User: How can an antibody grip a largely helical surface where acidic side chains lie among aromatic rings, a leucine and an arginine? The target is a bacterial CsbD-like domain-containing protein.

Target: MNKDIFQGKWKQLKGEIKQRWADLTDDDIMGIEGKSDKLAGILQEKYGYSREQAEEEVDQFLDLYADESKEKR

Starting Fv: VH: QITLKESGPTLVKPTQTLTLTCTFSGFSLSFSGVGVSWIRQPPGKALEWLALILSNGKTYNNPSLKSRLTVTKDTSKNQVVLTMTNMDPVDTATYYCARSTKHYSFDYWGQGTLVTVSS VL: DIQMTQSPSSLSTSVGDRVTITCRASQGVHYPLAWYQQKPGKAPKLLIYEASTLQSGVASRFSGSGSGTDFTFTISSLQPEDVATYFCQQYPLMPRTFGQGTKLEIK

Predicted starting complex, target first:
């Protein structure tokens, strides 16, 4: 989990998270509070994944978005 | 321009280990934002995603094949290597490498290589 | 695993016709869905990602729509070069899974 990256980019990532996992409500998004552990927990609840699967999906998402700049497509 | 090409054996015997190399150009795994995936297609059947490797070296394998798959990279050579153990005739397929985008779609594909598993 | 079911499995129609292919997910994938074109003996080509965003360099006659579990791919006016098999692909959940394909032919 890339916790430091997630908290530092939380405002930027909210829109991408909602687009990626659209079953998450606005309340779910607010409850994440920029913490990757809480995103993984909500993904388990809403999508039925194991904790390991949810953590892998969050890690993969963060690995792709954390280092991205505007000049990348 | 972005290209990928698969190379390796086209015929393997049951129980052997398959090793395929993806050589690409026009992009690099030195930077985040993209990855390389392996995908296969048995003749006449749907595509099956096998694995992903990211620039940081992390790999993600299809759980149904997880113990059989190893993916490594050599960033300086622009190469990704798939190793798949204990091949069986049901693994006969065209194997592709493809660039994985930040949207986890596959925007550039190699031409594919048919691997036949037969005694 | 999320199963992607396409409809129809094959389709034969005329040049200039509107083509519609549907893809249904076994559970909600919402926007993270892609469409690919594959011609015989060739690798798939990405046409659409995020359900409706056209990949760079893809003709404007191709479009996609949908959300949740139900997605539609449309060719507004079929051209001879569009004869191919078309696949959907979901990517919010691992493993990434593909539809079985829709084979498109010209009458």
């Amino acid at each position: 989990m890339n916790k430091d990256i997630f908290q530092g980019k939380w405002k930027q990532l909210k829109g991408e998270i909602k687009q990626r996992w659209a079953d998450l409500t606005d309340d779910d998004i607010m409850g994440i509070e920029g913490k990757s552990d809480k995103l993984a927990g909500i993904l388990q609840e809403k999508y039925g994944y194991s904790r390991e699967q949810a953590e892998e999906e969050v890690d993969q998402f963060l690995d792709l978005y954390a280092d991205e700049s505007k000049e990348k497509r | 321009q972005i290209t990928l090409k698969e190379s390796g054996p086209t015929l393997v015997k049951p129980t052997q280990t398959l090793t395929l190399t993806c050589t690409f150009s026009g992009f690099s795994l030195s930077f985040s934002g993209v990855g390389v995936s392996w995908i296969r297609q048995p003749p006449g059947k749907a595509l099956e995603w096998l694995a992903l490797i990211l620039s940081n070296g992390k790999t993600y394998n299809n759980p149904s094949l997880k113990s059989r798959l190893t993916v490594t990279k050599d960033t300086s050579k622009n190469q990704v290597v798939l190793t798949m153990t204990n091949m069986d005739p049901v693994d006969t397929a065209t194997y592709y490498c493809a660039r994985s985008t930040k949207h986890y779609s596959f925007d550039y594909w190699g031409q594919g290589t048919l691997v036949t598993v037969s005694s | 695993d999320i199963q992607m079911t396409q409809s129809p499995s094959s389709l034969s129609t005329s040049v200039g016709d509107r083509v519609t292919i549907t893809c249904r997910a076994s559970q909600g994938v919402h926007y993270p869905l892609a469409w690919y074109q594959q011609k015989p003996g060739k690798a798939p080509k990405l046409l659409i990602y995020e359900a409706s965003t056209l990949q760079s360099g893809v003709a404007s006659r191709f479009s996609g729509s949908g959300s949740g579990t139900d997605f539609t791919f449309t060719i507004s006016s079929l051209q001879p070069e569009d004869v191919a098999t078309y696949f959907c692909q979901q990517y919010p959940l691992m493993p990434r899974t593909f539809g079985q394909g829709t084979k498109l032919e010209i009458k």

Expert: It has to cover nonpolar patches while leaving charged groups a partner or access to water. None of these antibodies has been made or assayed, so all structures and outcomes are predictions. Numbering is sequential along each chain.

User: What does VL P92L do in CDR-L3?

Expert: It is predicted to stabilize the complex and becomes the current lead. Proline only grazes the target, whereas leucine rests against target Tyr47 and forms backbone hydrogen bonds with Arg20 and Tyr49. Replacing proline frees a backbone NH and extends the side chain, and both may help.

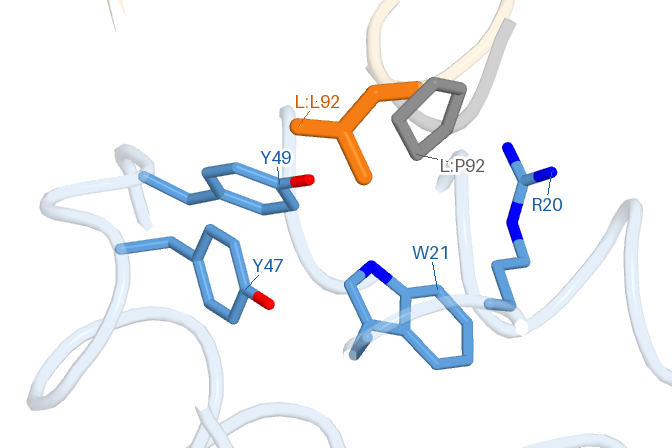
VL P92L beside target Arg20, Trp21, Tyr47 and Tyr49, with the old side chain gray, the new one orange and target residues blue. Only one of the repeated predictions is pictured each time, with dashes for its possible hydrogen bonds; only those that persist from model to model count as bonds in the text.

User: And VH S100L with Y104F, in CDR-H3?

Expert: The pair is predicted to stabilize the complex further and is carried forward. VH Leu100 reaches target Leu64, where serine had no lasting contact. VH Phe104 gives up tyrosine's hydrogen bonds to the target backbone, but adds Phe61 and Tyr65 to its packing against Arg20, Gln60 and Leu64. Better nonpolar coverage is a plausible cause, though neither mutation is isolated.

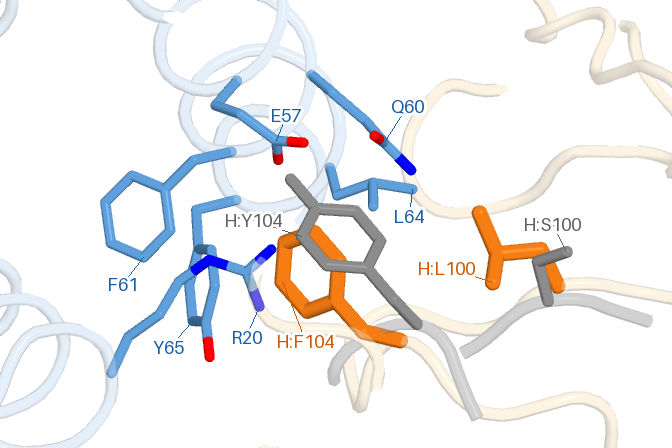
VH S100L and Y104F with target Arg20, Gln60, Phe61, Leu64 and Tyr65.

User: What about VL M94L in CDR-L3?

Expert: Predicted stability is about the same, so the current lead stays. Leucine loses packing against target Glu57, but preserves the backbone hydrogen bond to it and the contact with Glu56.

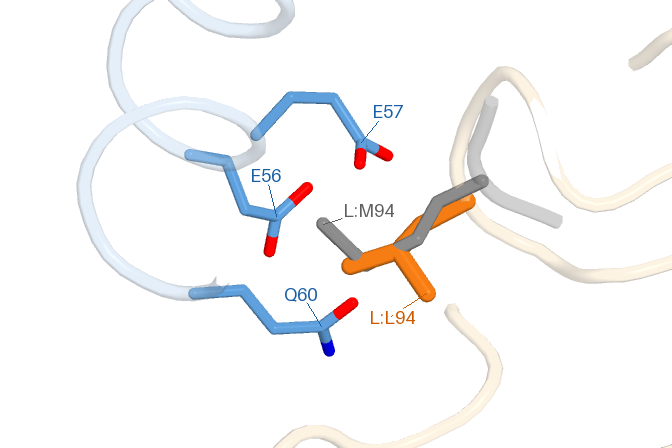
VL M94L near target Glu56, Glu57 and Gln60.

User: Suppose VL M94H comes with VH T101E in CDR-H3?

Expert: That variant is predicted to destabilize the complex and is set aside. VL His94 retains the bond to target Glu57 and adds one to Gln60, but leaves Glu56. VH residue 101 only skims target Leu64 either way, and VH Ser32 stops packing against target Asp67. Extra negative charge near an acidic target could be costly, as could the histidine.

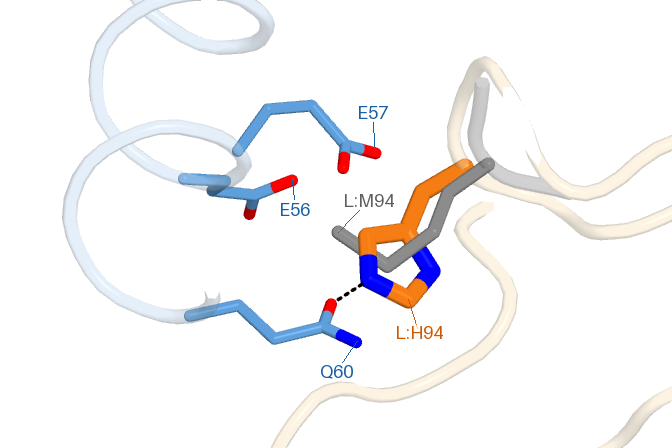
VL M94H near target Glu56, Glu57 and Gln60.

User: How do VH V34I and VL P32W fare, in the CDR1 loops?

Expert: Together they are predicted to destabilize the complex, and neither is kept. VH Ile34, like valine, hardly reaches target Leu64, while VL Trp32 lies against target Arg20 as proline does. These contacts do not explain the loss.

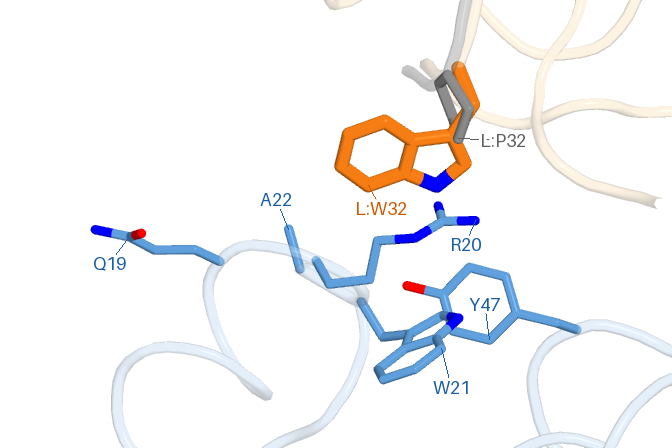
VL P32W near target Gln19, Arg20 and Trp21, with the old binder overlaid on the new pose.

User: What follows from VL Y91G and L93F in CDR-L3?

Expert: This variant is predicted to stabilize the complex greatly and becomes the current lead. VL Gly91 keeps the backbone hydrogen bond to target Arg20, which needs no ring. VL Phe93 stays against target Tyr49 but loses leucine's contact with Gln53.

Across the interface, VH Ser32 and Gly33 gain hydrogen bonds to the backbone of target Ala66 and Leu64, respectively, while some packing is lost, including that of VH Phe104 against target Tyr65. Removing a bulky side chain may let the loops settle differently, but the credit belongs to the pair.

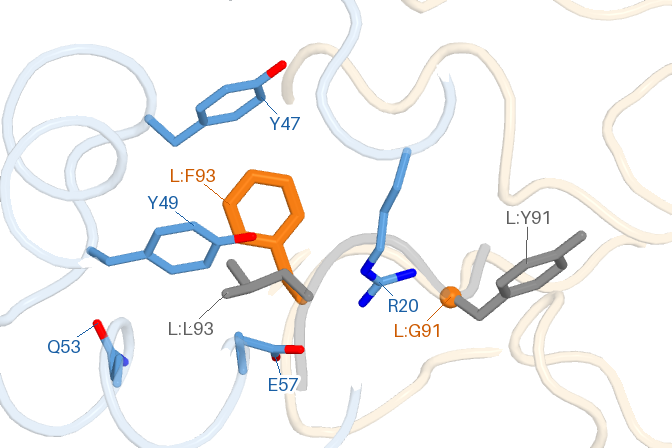
VL Y91G and L93F with target Arg20, Tyr47, Tyr49 and Gln53.

User: And VH N56Y in CDR-H2 with VL R96S in CDR-L3?

Expert: They are predicted to destabilize the complex severely and are dropped. VL Arg96, although close to the like charge of target Arg20, makes a salt bridge with Glu57 and a hydrogen bond to Gln60. Serine makes neither. VH Tyr56 trades a hydrogen bond to target Asp63 for packing against Ala66. Depriving these polar groups of partners probably outweighs the new packing.

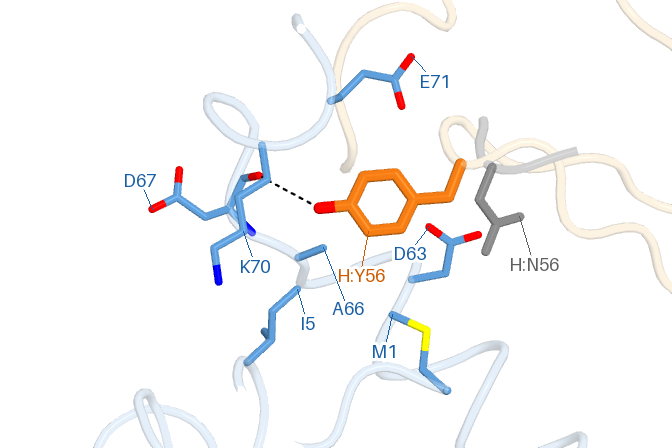
VH N56Y near target Asp63, Ala66 and Asp67.

User: What if VH F104Y is paired with VL P32A?

Expert: The prediction is a destabilized complex, so the current lead stands. VH Tyr104 still meets target Arg20 and Leu64 but loses Gln60, and VL residue 32 only brushes target Arg20 in either form. Contacts also lapse between VH Leu54 and target Leu64, and between VL Tyr31 and target Gln19. The added hydroxyl, a more flexible CDR-L1 or both may be responsible.

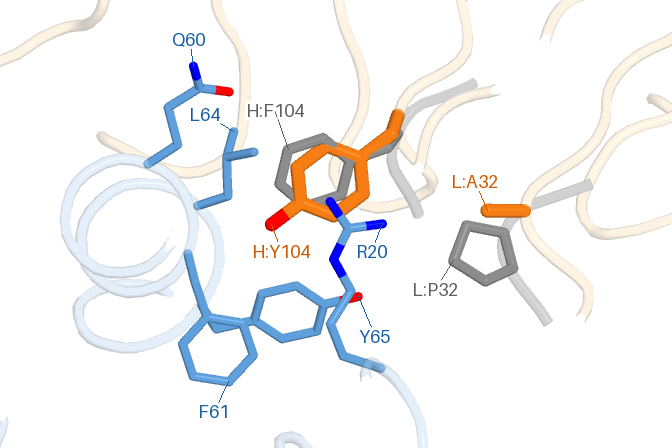
VH F104Y and VL P32A with target Arg20, Gln60 and Leu64.

User: How about VH N56G and Y60I in CDR-H2?

Expert: Modelled stability hardly moves, and neither is adopted. VH Gly56 bonds to target Asp63 through its backbone, perhaps standing in for asparagine. VH Ile60 keeps tyrosine's contact with target Gln60 but not Glu56.

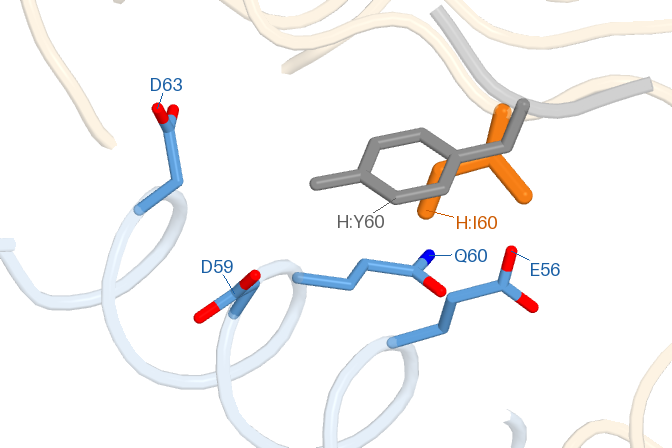
VH Y60I near target Glu56, Asp59, Gln60 and Asp63.

User: What does VH K102S do in CDR-H3?

Expert: It is predicted to leave stability much as it is, so lysine stays. Serine sits against target Leu64 instead of Tyr65. VH Ser32 and Gly33 shift to target Asp63, which loses its bond to VH Asn56, so gains may offset losses.

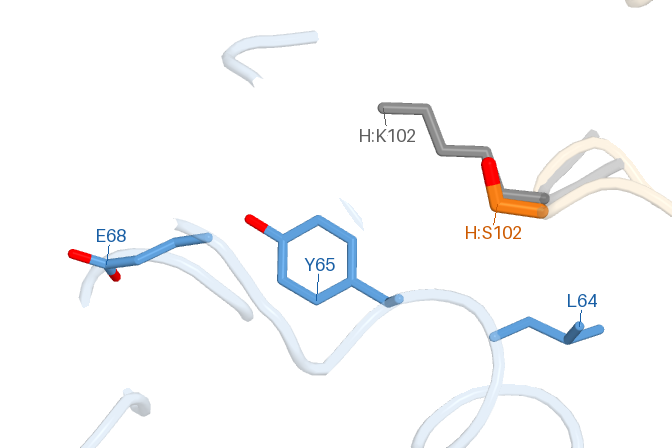
VH K102S beside target Leu64, Tyr65 and Glu68.

User: And VH K102G?

Expert: No appreciable change is predicted, and the current lead remains. Glycine gives up target Tyr65 and scarcely meets Leu64, with the same rearrangement around Asp63. Both replacements suggest that the lysine side chain is dispensable.

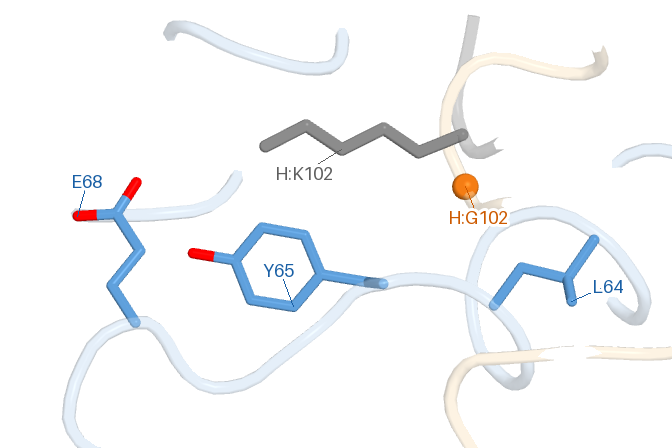
VH K102G beside target Leu64, Tyr65 and Glu68.

User: What happens with VH G33V in CDR-H1?

Expert: The complex is predicted to be about equally stable, and glycine is retained. Valine loses the backbone hydrogen bond to target Leu64 and makes only glancing contacts nearby, while VH Ser32 loses its bond to target Ala66. Those bonds therefore seem not to be essential.

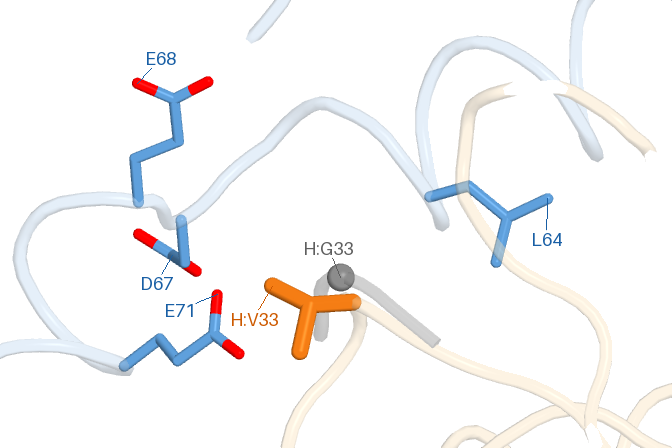
VH G33V near target Leu64, Asp67, Glu68 and Glu71.

User: What about VL Y31R in CDR-L1 with VL F93L?

Expert: This variant comes out level in predicted stability and is not kept. VL Arg31 loses tyrosine's contact with target Ala22 and hydrogen-bonds to Gln19, which VL Glu50 releases. VL Leu93 still covers target Tyr49 and adds Gln53 and Glu57. Position 93 may not need a ring, unless the mutations offset each other.

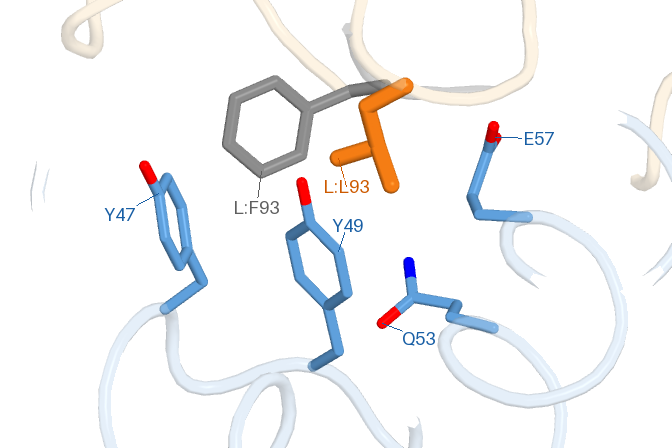
VL F93L with target Tyr47, Tyr49, Gln53 and Glu57.

User: And VH F31M in CDR-H1?

Expert: Its predicted effect is neutral, leaving the current lead in place. Neither side chain engages the target consistently.

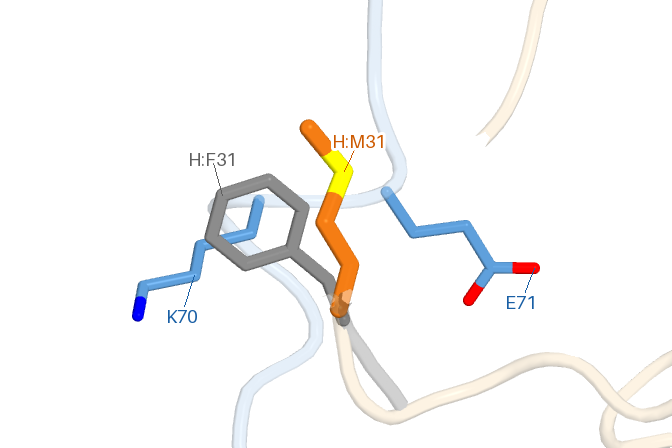
VH F31M shown with target Lys70 and Glu71.

User: How does VH L100K fare with VL L92I?

Expert: The pair is predicted neither to stabilize nor to destabilize the complex appreciably, and is not adopted. In the current lead, VH Leu100 only grazes target Leu64, and lysine does likewise. VL Ile92 loses target Tyr47 but preserves packing against Arg20 and Trp21 and the backbone bond to Tyr49, which may suffice.

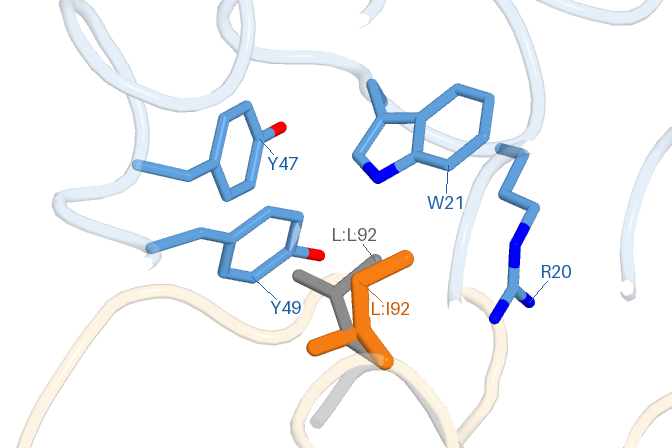
VL L92I beside target Arg20, Trp21, Tyr47 and Tyr49.

User: Which design ranks best overall, and what does this target want?

Expert: The best combines VH S100L and Y104F with VL Y91G, P92L and L93F. It is predicted to form a far more stable complex than the starting Fv, with moderate confidence in the modelled interface.

Its sequence: VH: QITLKESGPTLVKPTQTLTLTCTFSGFSLSFSGVGVSWIRQPPGKALEWLALILSNGKTYNNPSLKSRLTVTKDTSKNQVVLTMTNMDPVDTATYYCARLTKHFSFDYWGQGTLVTVSS VL: DIQMTQSPSSLSTSVGDRVTITCRASQGVHYPLAWYQQKPGKAPKLLIYEASTLQSGVASRFSGSGSGTDFTFTISSLQPEDVATYFCQQGLFMPRTFGQGTKLEIK

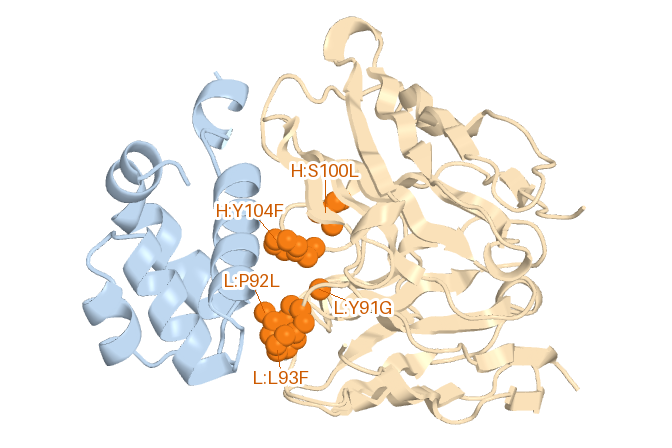
The whole final complex, with the target pale blue, the binder pale orange and side chains that differ from the start as orange spheres.

In CDR-L3, the predictions favor glycine at VL 91 together with a branched aliphatic residue at 92 and a hydrophobic one at 93, facing target Arg20, Trp21, Tyr47 and Tyr49. They also favor methionine or leucine at VL 94, arginine at VL 96 for target Glu57 and Gln60, phenylalanine at VH 104 against target Arg20, Gln60 and Leu64, and a residue at VH 56 that can hydrogen-bond to target Asp63. VH 31, 33 and 102 appear tolerant.

On the evidence of paired mutations only, they disfavor stripping away the polar partners of target Glu57 and Asp63, replacing VL Pro32, and combining an acid at VH 101 with histidine at VL 94.